# Reshaping a minibinder against a Bacteroidota response regulatory domain protein

The target was a response regulatory domain-containing protein from Bacteroidota: MNFFENLFTKTAPQQHTIFIVEDNEAYANLLKEFLMLRFPKIFIIKHFVTGEDCLKESFQIPTVIIMDHLLNKNQSNAATGLSIIKKMKAANSKLNIILLSAQTEIEVVSKTIANYGAIYIPKNEKAFNKIEEQVKQFLKE

The starting design was a 77-residue helical minibinder: QVEKELQDSFKSFVKKLEKSSDTDSVLKEVLKHAEKIFKKYPDDSAPTIFLALLRQLIRYKKGKREDIESLFNIFLN

Co-folded model of the target and the binder:
């Protein structure tokens, strides 16, 4: 069962999950450690290097997806995070998605990201604080 | 204040690393101190980031150390 099939067969998550889609392993591991320390015993956190690998996941519907935009450092054919978000939101518009990007041009397109119901967070020294606050809001929903 | 305790820990860490041939022992000492700050200020994310960075440095002996050090400089500069 892939990601899209899971969206149609599961009703409510019995365990919270976070998907991290990031091709920088050190950054992904730091973010995972941070979230585990800030939300102890709440989340299973799964890391994917590409959006395509994330779409193959059959575990359950994630509580939140944290998606980097540029995912092609090691796999040159990897789709951008924004293109993956468009597919995910077309399948389920209620998915909680954070686009996490160092690209300043993403700020120019923030209106388009908001129209998909995704949240943009710039990849700077305040990113982890903003991610924590957004995850807290998603848990209250 | 949390920021002052973290800055003092960072300065002590840098000084000990400059003088020590046993980096693993220094990292373990600083990790214990970082864990105390983390528990003392559970609502602040800065001790959490500091602790997570130190854990990555200890765990990634064969990983991309320069990537971890770059993150260290970004978050604790």
């Amino acid at each position: 069962m892939n990601f899209f099939e899971n969206l149609f067969t599961k009703t409510a998550p019995q365990q919270h999950t976070i998907f991290i889609v990031e091709d920088n392993e050190a950054y992904a591991n730091l973010l995972k450690e941070f979230l585990m320390l800030r939300f102890p015993k709440i989340f299973i956190i799964k890391h994917f290097v590409t959006g395509e690998d994330c779409l193959k996941e059959s575990f359950q519907i994630p509580t939140v997806i944290i998606m980097d935009h540029l995912l092609n450092k090691n796999q040159s054919n990897a789709a951008t995070g924004l293109s993956i978000i468009k597919k995910m939101k077309a399948a389920n518009s209620k998915l909680n998605i954070i686009l996490l990007s160092a690209q300043t041009e993403i700020e120019v397109v923030s209106k388009t990201i908001a129209n998909y119901g995704a949240i943009y967070i710039p990849k700077n020294e305040k990113a982890f604080n903003k991610i924590e606050e957004q995850v807290k809001q998603f848990l209250k929903e | 204040q949390v920021e002052k305790e973290l800055q003092d820990s960072f300065k002590s860490f840098v000084k000990k690393l400059e003088k020590s041939s046993d980096t693993d022992s220094v990292l373990k000492e600083v990790l214990k101190h970082a864990e105390k700050i983390f528990k003392k200020y559970p609502d602040d994310s800065a001790p959490t980031i500091f602790l997570a960075l130190l854990r990555q440095l200890i765990r990634y002996k064969k990983g991309k150390r320069e990537d971890i050090e770059s993150l260290f400089n970004i978050f604790l500069n």

The site was mostly helical. Target L30, F34, L37 and F128 formed a hydrophobic patch, accompanied by polar N29, E33 and R38. The binder laid helix 3 across this patch, while helix 4 reached target A26, Y27, L30, E125 and F128.

All structures and binding effects here were computed, and experiments might show something different. Each round started from the best design so far, called the parent, and its swaps were carried forward only if the variant improved on it.

## 1. I49F and D67N

With I49F and D67N, predicted binding was essentially unaffected, and the parent stayed. In binder helix 3, I49 had rested against target F34 and F128; the larger ring kept both and reached L30. In helix 4, D67 had grazed target A26, and asparagine made no lasting contact. There seemed to be room for an aromatic at 49, but the pair brought no net benefit.

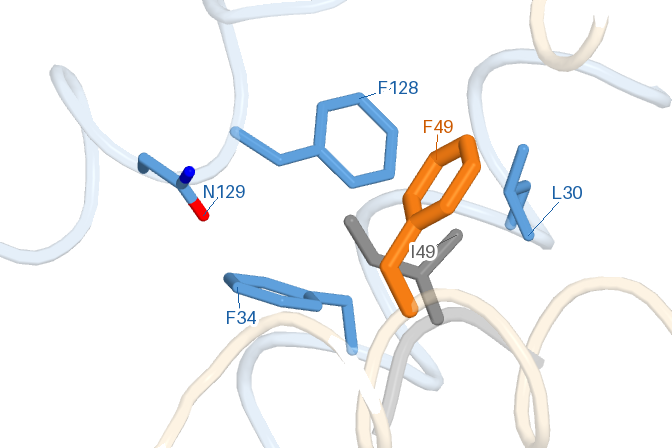
I49F is shown with the old side chain in gray, the new one in orange, and target L30, F34, F128 and N129 in blue. Each close-up shows one of several predicted models, with close polar atoms joined by dashes; the discussion ignores those that don't recur across predictions.

## 2. A52F, L71F and I74Y

A52F, L71F and I74Y sent predicted binding far below the parent's. Binder A52 had sat against target E33, L71 had covered A26, Y27 and L30, and I74 had brushed E125. The variant could not be placed reliably, so its contacts were unknown. Three aromatic rings may have crowded a close-fitting interface, though none could be blamed alone.

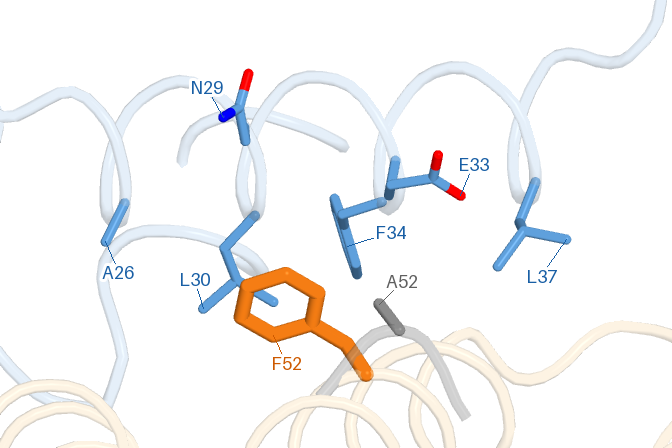
A52F is overlaid on the parent's pose near target L30, E33, F34 and L37.

## 3. P42Q and L71F

P42Q and L71F likely made a much looser binder than the parent, with no dependable binding mode predicted. Binder P42, in the loop before helix 3, had made a backbone hydrogen bond to target R38. Losing proline may have relaxed that loop, or a ring at 71 may have fitted poorly against target A26, Y27 and L30.

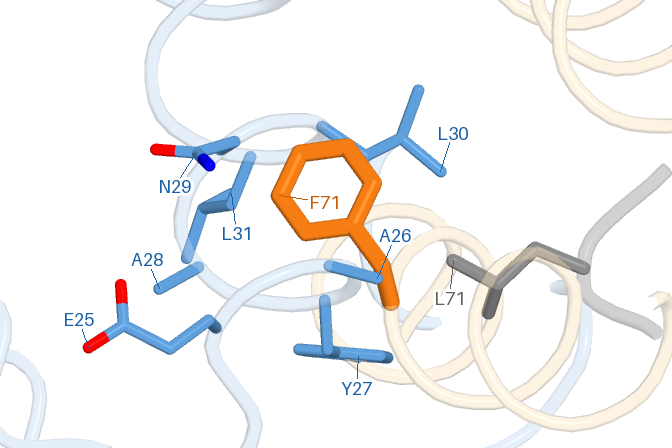
L71F is overlaid on the parent's pose beside target A26, Y27 and L30.

## 4. L51N and R55K

When L51N and R55K went into helix 3, predicted affinity fell sharply. Binder L51 had leaned on target L37, and R55 had formed a salt bridge with E33; the variant had no trustworthy placement. Asparagine is a poor partner for leucine, and lysine keeps arginine's charge with less reach, so either could have contributed.

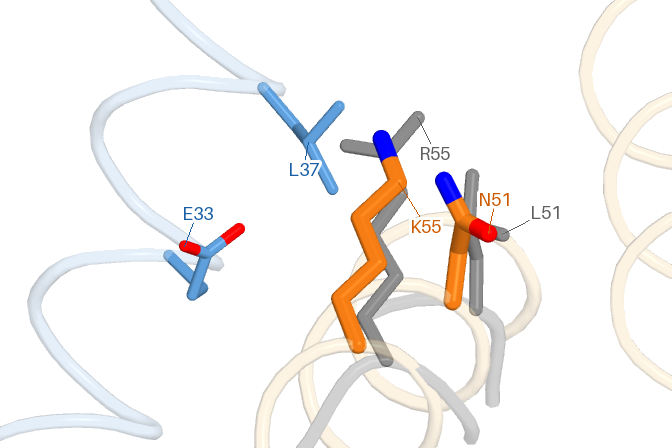
R55K and L51N are superposed on the parent's pose with target E33 and L37.

## 5. Q7K and Q56V

With Q7K and Q56V, predicted binding improved, and this variant became the parent. Binder position 7, in helix 1, had no stable target contact either way. In helix 3, Q56 had lain against target N29 and L30 and hydrogen-bonded to the N29 backbone. Valine gave up that bond but nestled against N29, L30 and E33.

Nearby, binder A52 picked up target F34, while L53 lost L30 and R55 lost its salt bridge. A compact nonpolar side chain at 56 plausibly suited the surface around L30, although the swaps were not tested separately.

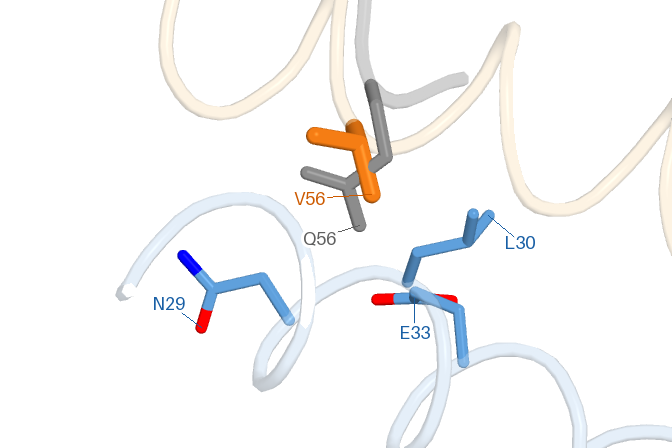
Q56V is shown with target N29, L30 and E33.

## 6. R55K and R59L

R55K and R59L took predicted binding steeply down from the parent's. Both helix 3 arginines had engaged target E33, R55 through packing and R59 through a salt bridge. No convincing complex emerged for the variant. Leucine cannot pair with a carboxylate, so weaker charge complementarity was a reasonable suspect.

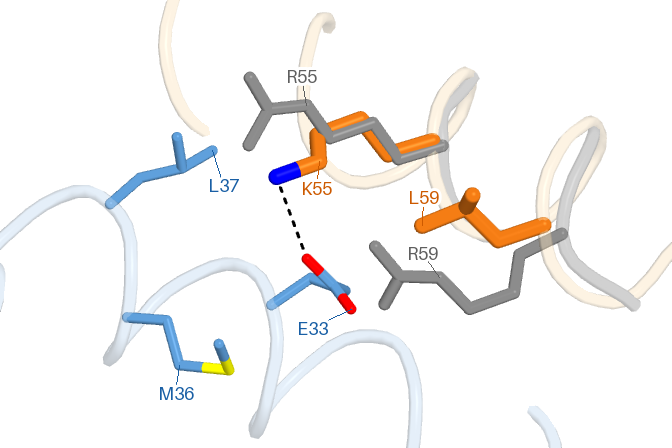
R55K and R59L appear beside target E33, M36 and L37.

## 7. V56H and I74V

V56H and I74V were predicted to make a far looser binder. Binder V56 had fitted against target N29, L30 and E33, whereas I74 had only skimmed E125. The variant's position on the target was uncertain. A bulky, polar imidazole at the more engaged position seemed the likelier cause.

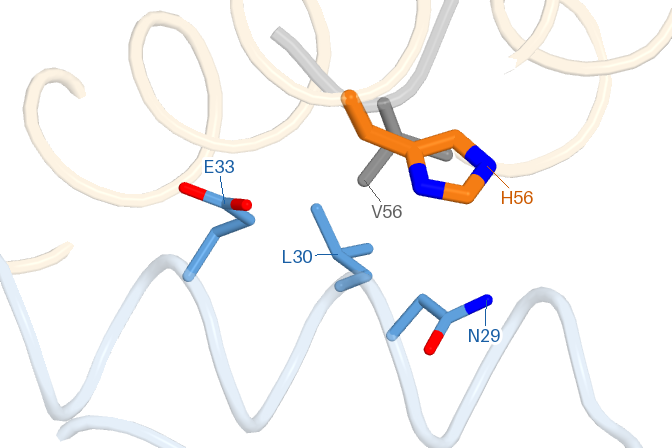
V56H is drawn with target N29, L30 and E33.

## 8. S45V and L76F

Once S45V and L76F were in, modelled affinity rose, and both were kept. At the start of helix 3, binder S45 had touched target F34 and hydrogen-bonded to N129; valine packed against both. Position 76, in helix 4, made no lasting target contact before or after. Binder L53 also regained target L30, and L71 settled against Y27. As at 56, trading a hydrogen bond for branched nonpolar surface may have helped, here beside an aromatic ring.

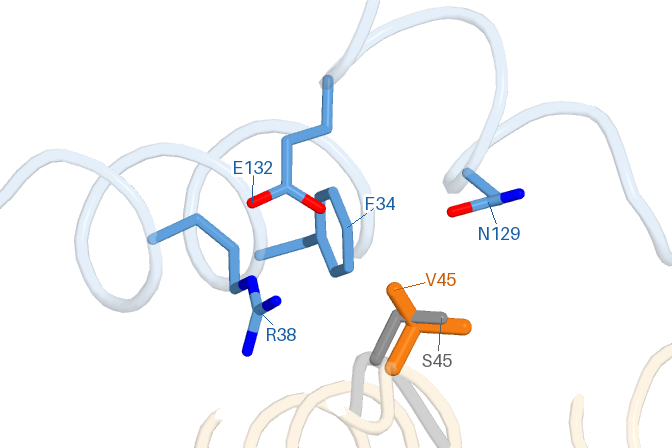
S45V is shown among target F34, R38, N129 and E132.

## 9. L51M and R59K

With L51M and R59K, predicted binding suffered. Methionine at binder 51 still met target L37, as leucine had, but K59 only grazed E33 where arginine had made a salt bridge. The missing bridge in this variant may have mattered, as may methionine's greater flexibility.

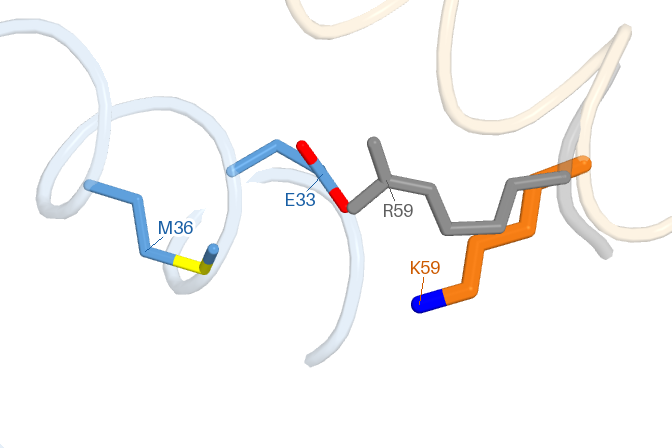
R59K appears with target E33 and M36.

## 10. L51M and F75M

L51M and F75M left predicted binding far below the parent's. Binder 51 again kept target L37. In helix 4, F75 had spanned target L30, E125 and F128, and methionine reached only L30 and F128. Binder L53 also lost L30, and L71 lost Y27 and L30. That wider loosening suggested that the rigid ring supported the packing around it.

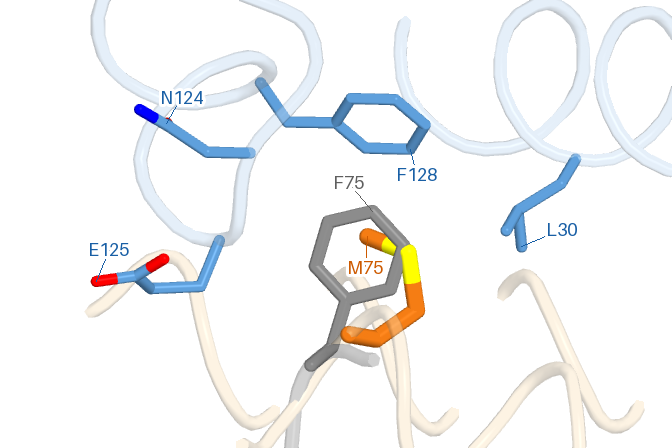
F75M is drawn beside target L30, N124, E125 and F128.

## 11. L51M and L53Q

L51M and L53Q were expected to make the binder much looser than the parent. The contacts did not explain it: binder 51 still touched target L37, and 53 still touched L30. Putting a polar amide against that leucine may have carried a desolvation cost, on top of any penalty from methionine.

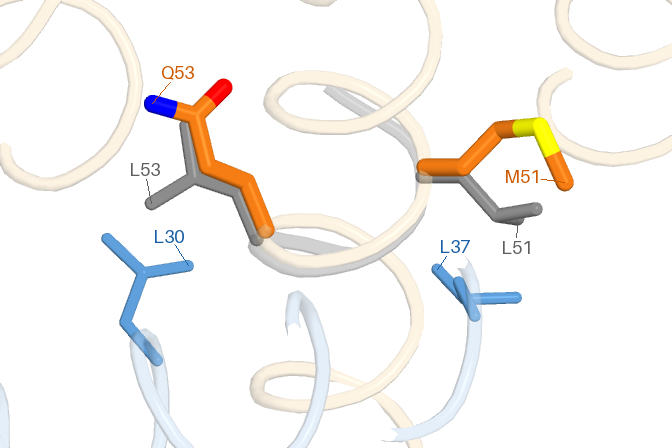
L53Q and L51M are shown with target L30 and L37.

## 12. L6I, R59K and I74F

When L6I, R59K and I74F were introduced, predicted affinity rose, giving a new parent. Binder position 6, in helix 1, had no stable target contact in either form. This time K59 preserved the salt bridge to target E33, so lysine could serve there. Where I74 had merely brushed target E125, phenylalanine lay against loop residues N124 and E125. This added coverage was the most plausible source of the gain, though it was not isolated.

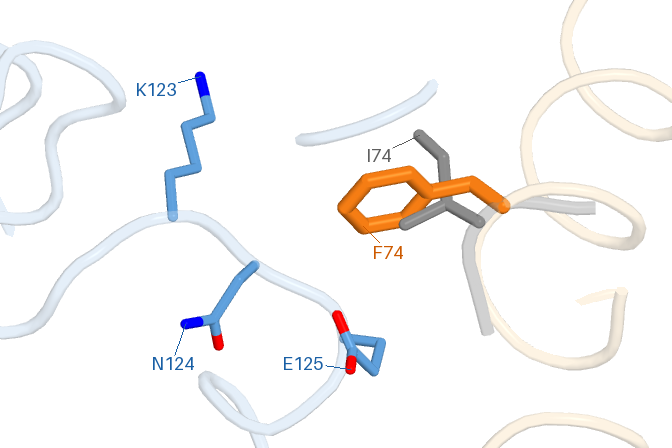
I74F appears alongside target K123, N124 and E125.

## 13. K16E and F75L

With K16E and F75L, computed binding suffered badly. Neither residue at binder 16, in helix 1, engaged the target. Leucine at 75 kept target L30 but gave up E125 and F128, and neighbouring F74 shifted from target E125 to K123. Together with the methionine variant, this suggested that 75 needed the breadth of a ring as well as hydrophobicity.

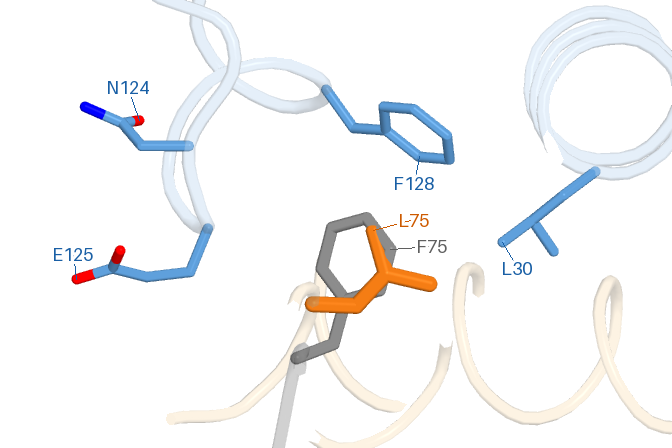
F75L is shown with target L30, N124, E125 and F128.

## 14. V45K and T48R

V45K and T48R drove predicted binding far down from the parent's. Binder V45 had contacted target F34 and N129, while T48 had tucked among F34, L37 and R38, hydrogen-bonding to the arginine. The variant found no reliable orientation. Long cationic side chains probably fitted badly here and may have been repelled by R38.

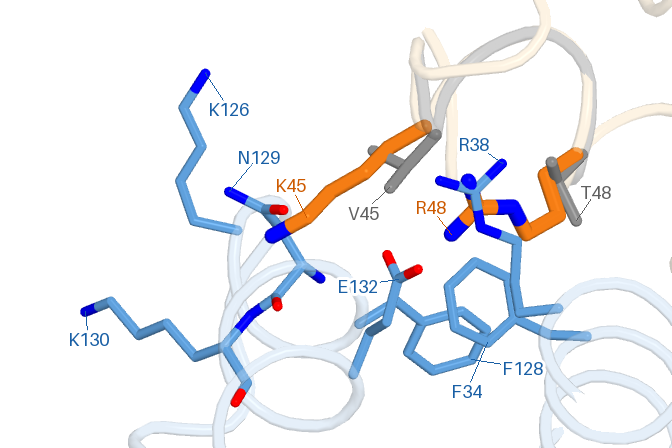
T48R and V45K are overlaid on the parent's pose near target F34, R38, N129 and E132.

## 15. A52S and R55Q

A52S and R55Q likely made a far looser binder, and its predicted placement was too uncertain to read. Binder A52 had sat against target E33 and F34, and R55 had stretched along E33 and L37. Serine may have put a hydroxyl where it lacked a partner, while glutamine removed a positive charge beside E33.

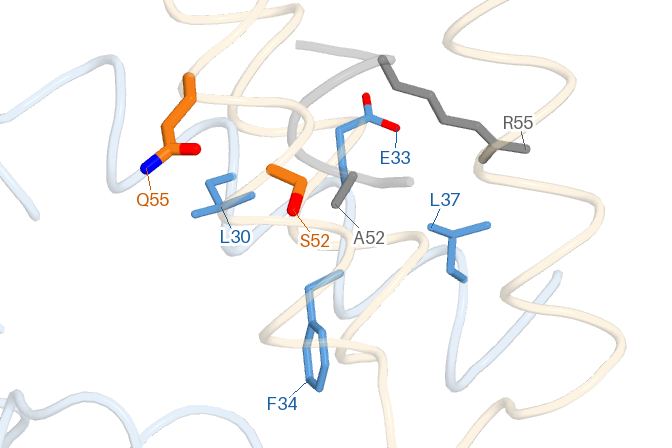
A52S and R55Q are superposed on the parent's pose with target L30, E33, F34 and L37.

## 16. A52Y and F74N

When A52Y and F74N went in, predicted affinity dropped steeply, with no credible complex to inspect. Tyrosine was probably too large for alanine's space against target E33 and F34, and asparagine offered little to replace the ring on N124 and E125. Every replacement of binder A52 had fared badly, though always alongside other swaps.

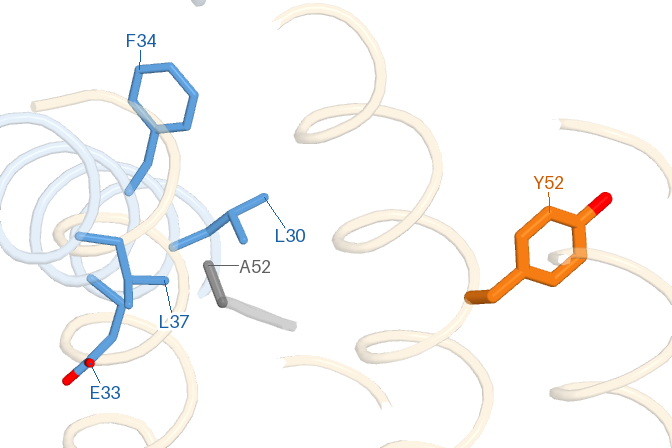
A52Y is laid onto the parent's pose among target L30, E33, F34 and L37.

## 17. V45D and R55A

With V45D and R55A, modelled binding suffered heavily, and the binding mode was unresolved. Aspartate put a charge where binder V45 had met target F34 and N129, not far from acidic E132. Alanine removed the long side chain that had covered E33 and L37. Both charges tried at 45 had now accompanied large losses, consistent with a nonpolar preference without proving it.

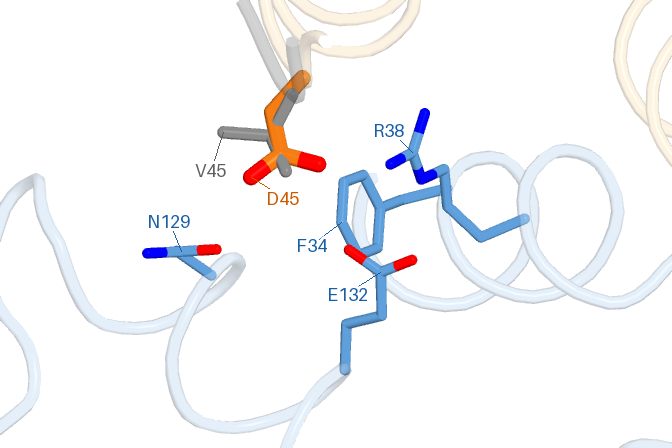
V45D is overlaid on the parent's pose beside target F34, R38, N129 and E132.

## 18. E29K and G63S

E29K and G63S on the binder moved predicted binding up, and both were retained. Binder position 29, in helix 2, had no stable target contact with either charge. In the loop after helix 3, G63 had likewise had none, and serine only brushed target N29. These contacts hardly explained the gain; a less flexible loop or a change in overall charge might have contributed.

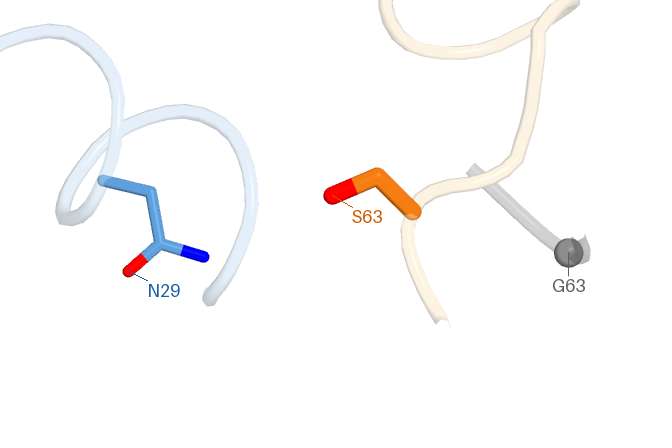
G63S is shown near target N29, with the old binder laid onto the new pose.

## 19. P42I, D67N and L71I

P42I, D67N and L71I were predicted to make a much looser binder than the parent. Binder 42 kept its backbone hydrogen bond to target R38, and 67 still grazed A26. Isoleucine at 71 held target A26 and L30 but lost Y27. Its different branching may have spoiled that fit, although losing proline's rigidity could also have counted.

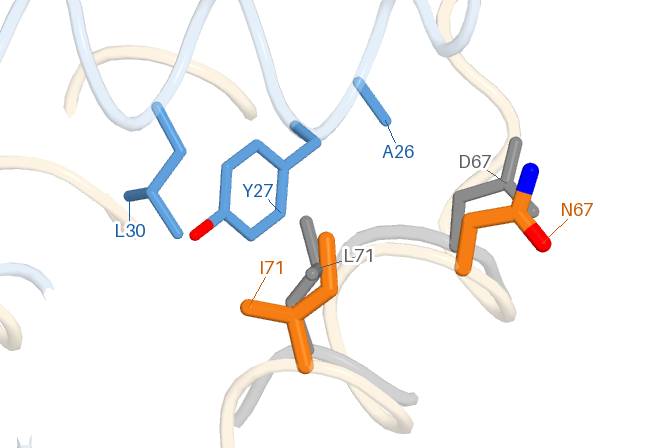
L71I and D67N appear with target A26, Y27 and L30.

## The resulting design

The best design came from round 18 and was predicted to bind far better than the start, with a confidently modelled interface. It carried L6I, Q7K, E29K, S45V, Q56V, R59K, G63S, I74F and L76F.

Its sequence was: QVEKEIKDSFKSFVKKLEKSSDTDSVLKKVLKHAEKIFKKYPDDVAPTIFLALLRVLIKYKKSKREDIESLFNFFFN

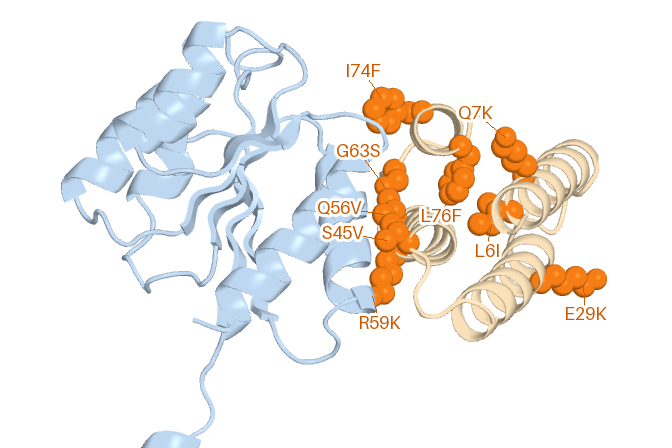
The whole final complex shows the target in pale blue, the binder in pale orange, and side chains that differ from the start as orange spheres.

## What this target wants from a binder

The predictions favored a compact, largely nonpolar face on helix 3. Binder V45, T48, I49 and A52 gathered around target F34, while L53 and V56 covered L30, and F38 of helix 2 joined L51 on L37. On helix 4 they favored leucine at 71 against target A26, Y27 and L30, phenylalanine at 74 against N124 and E125, and phenylalanine at 75 spanning L30, E125 and F128.

Polar contacts completed the fit. In the final model, target E33 took salt bridges from binder R55 and K59 and a hydrogen bond from Y60, and target R38 bonded to T48 and the P42 backbone.

Because swaps always came in groups, the warnings for single positions remained inferences. The predictions disfavored bulk or polarity at binder 52, histidine at 56, charge at 45 or 48, and amides at 51 or 53. They also went against replacing P42, L51, R55, L71 or F75, and against removing the positive charge at 59.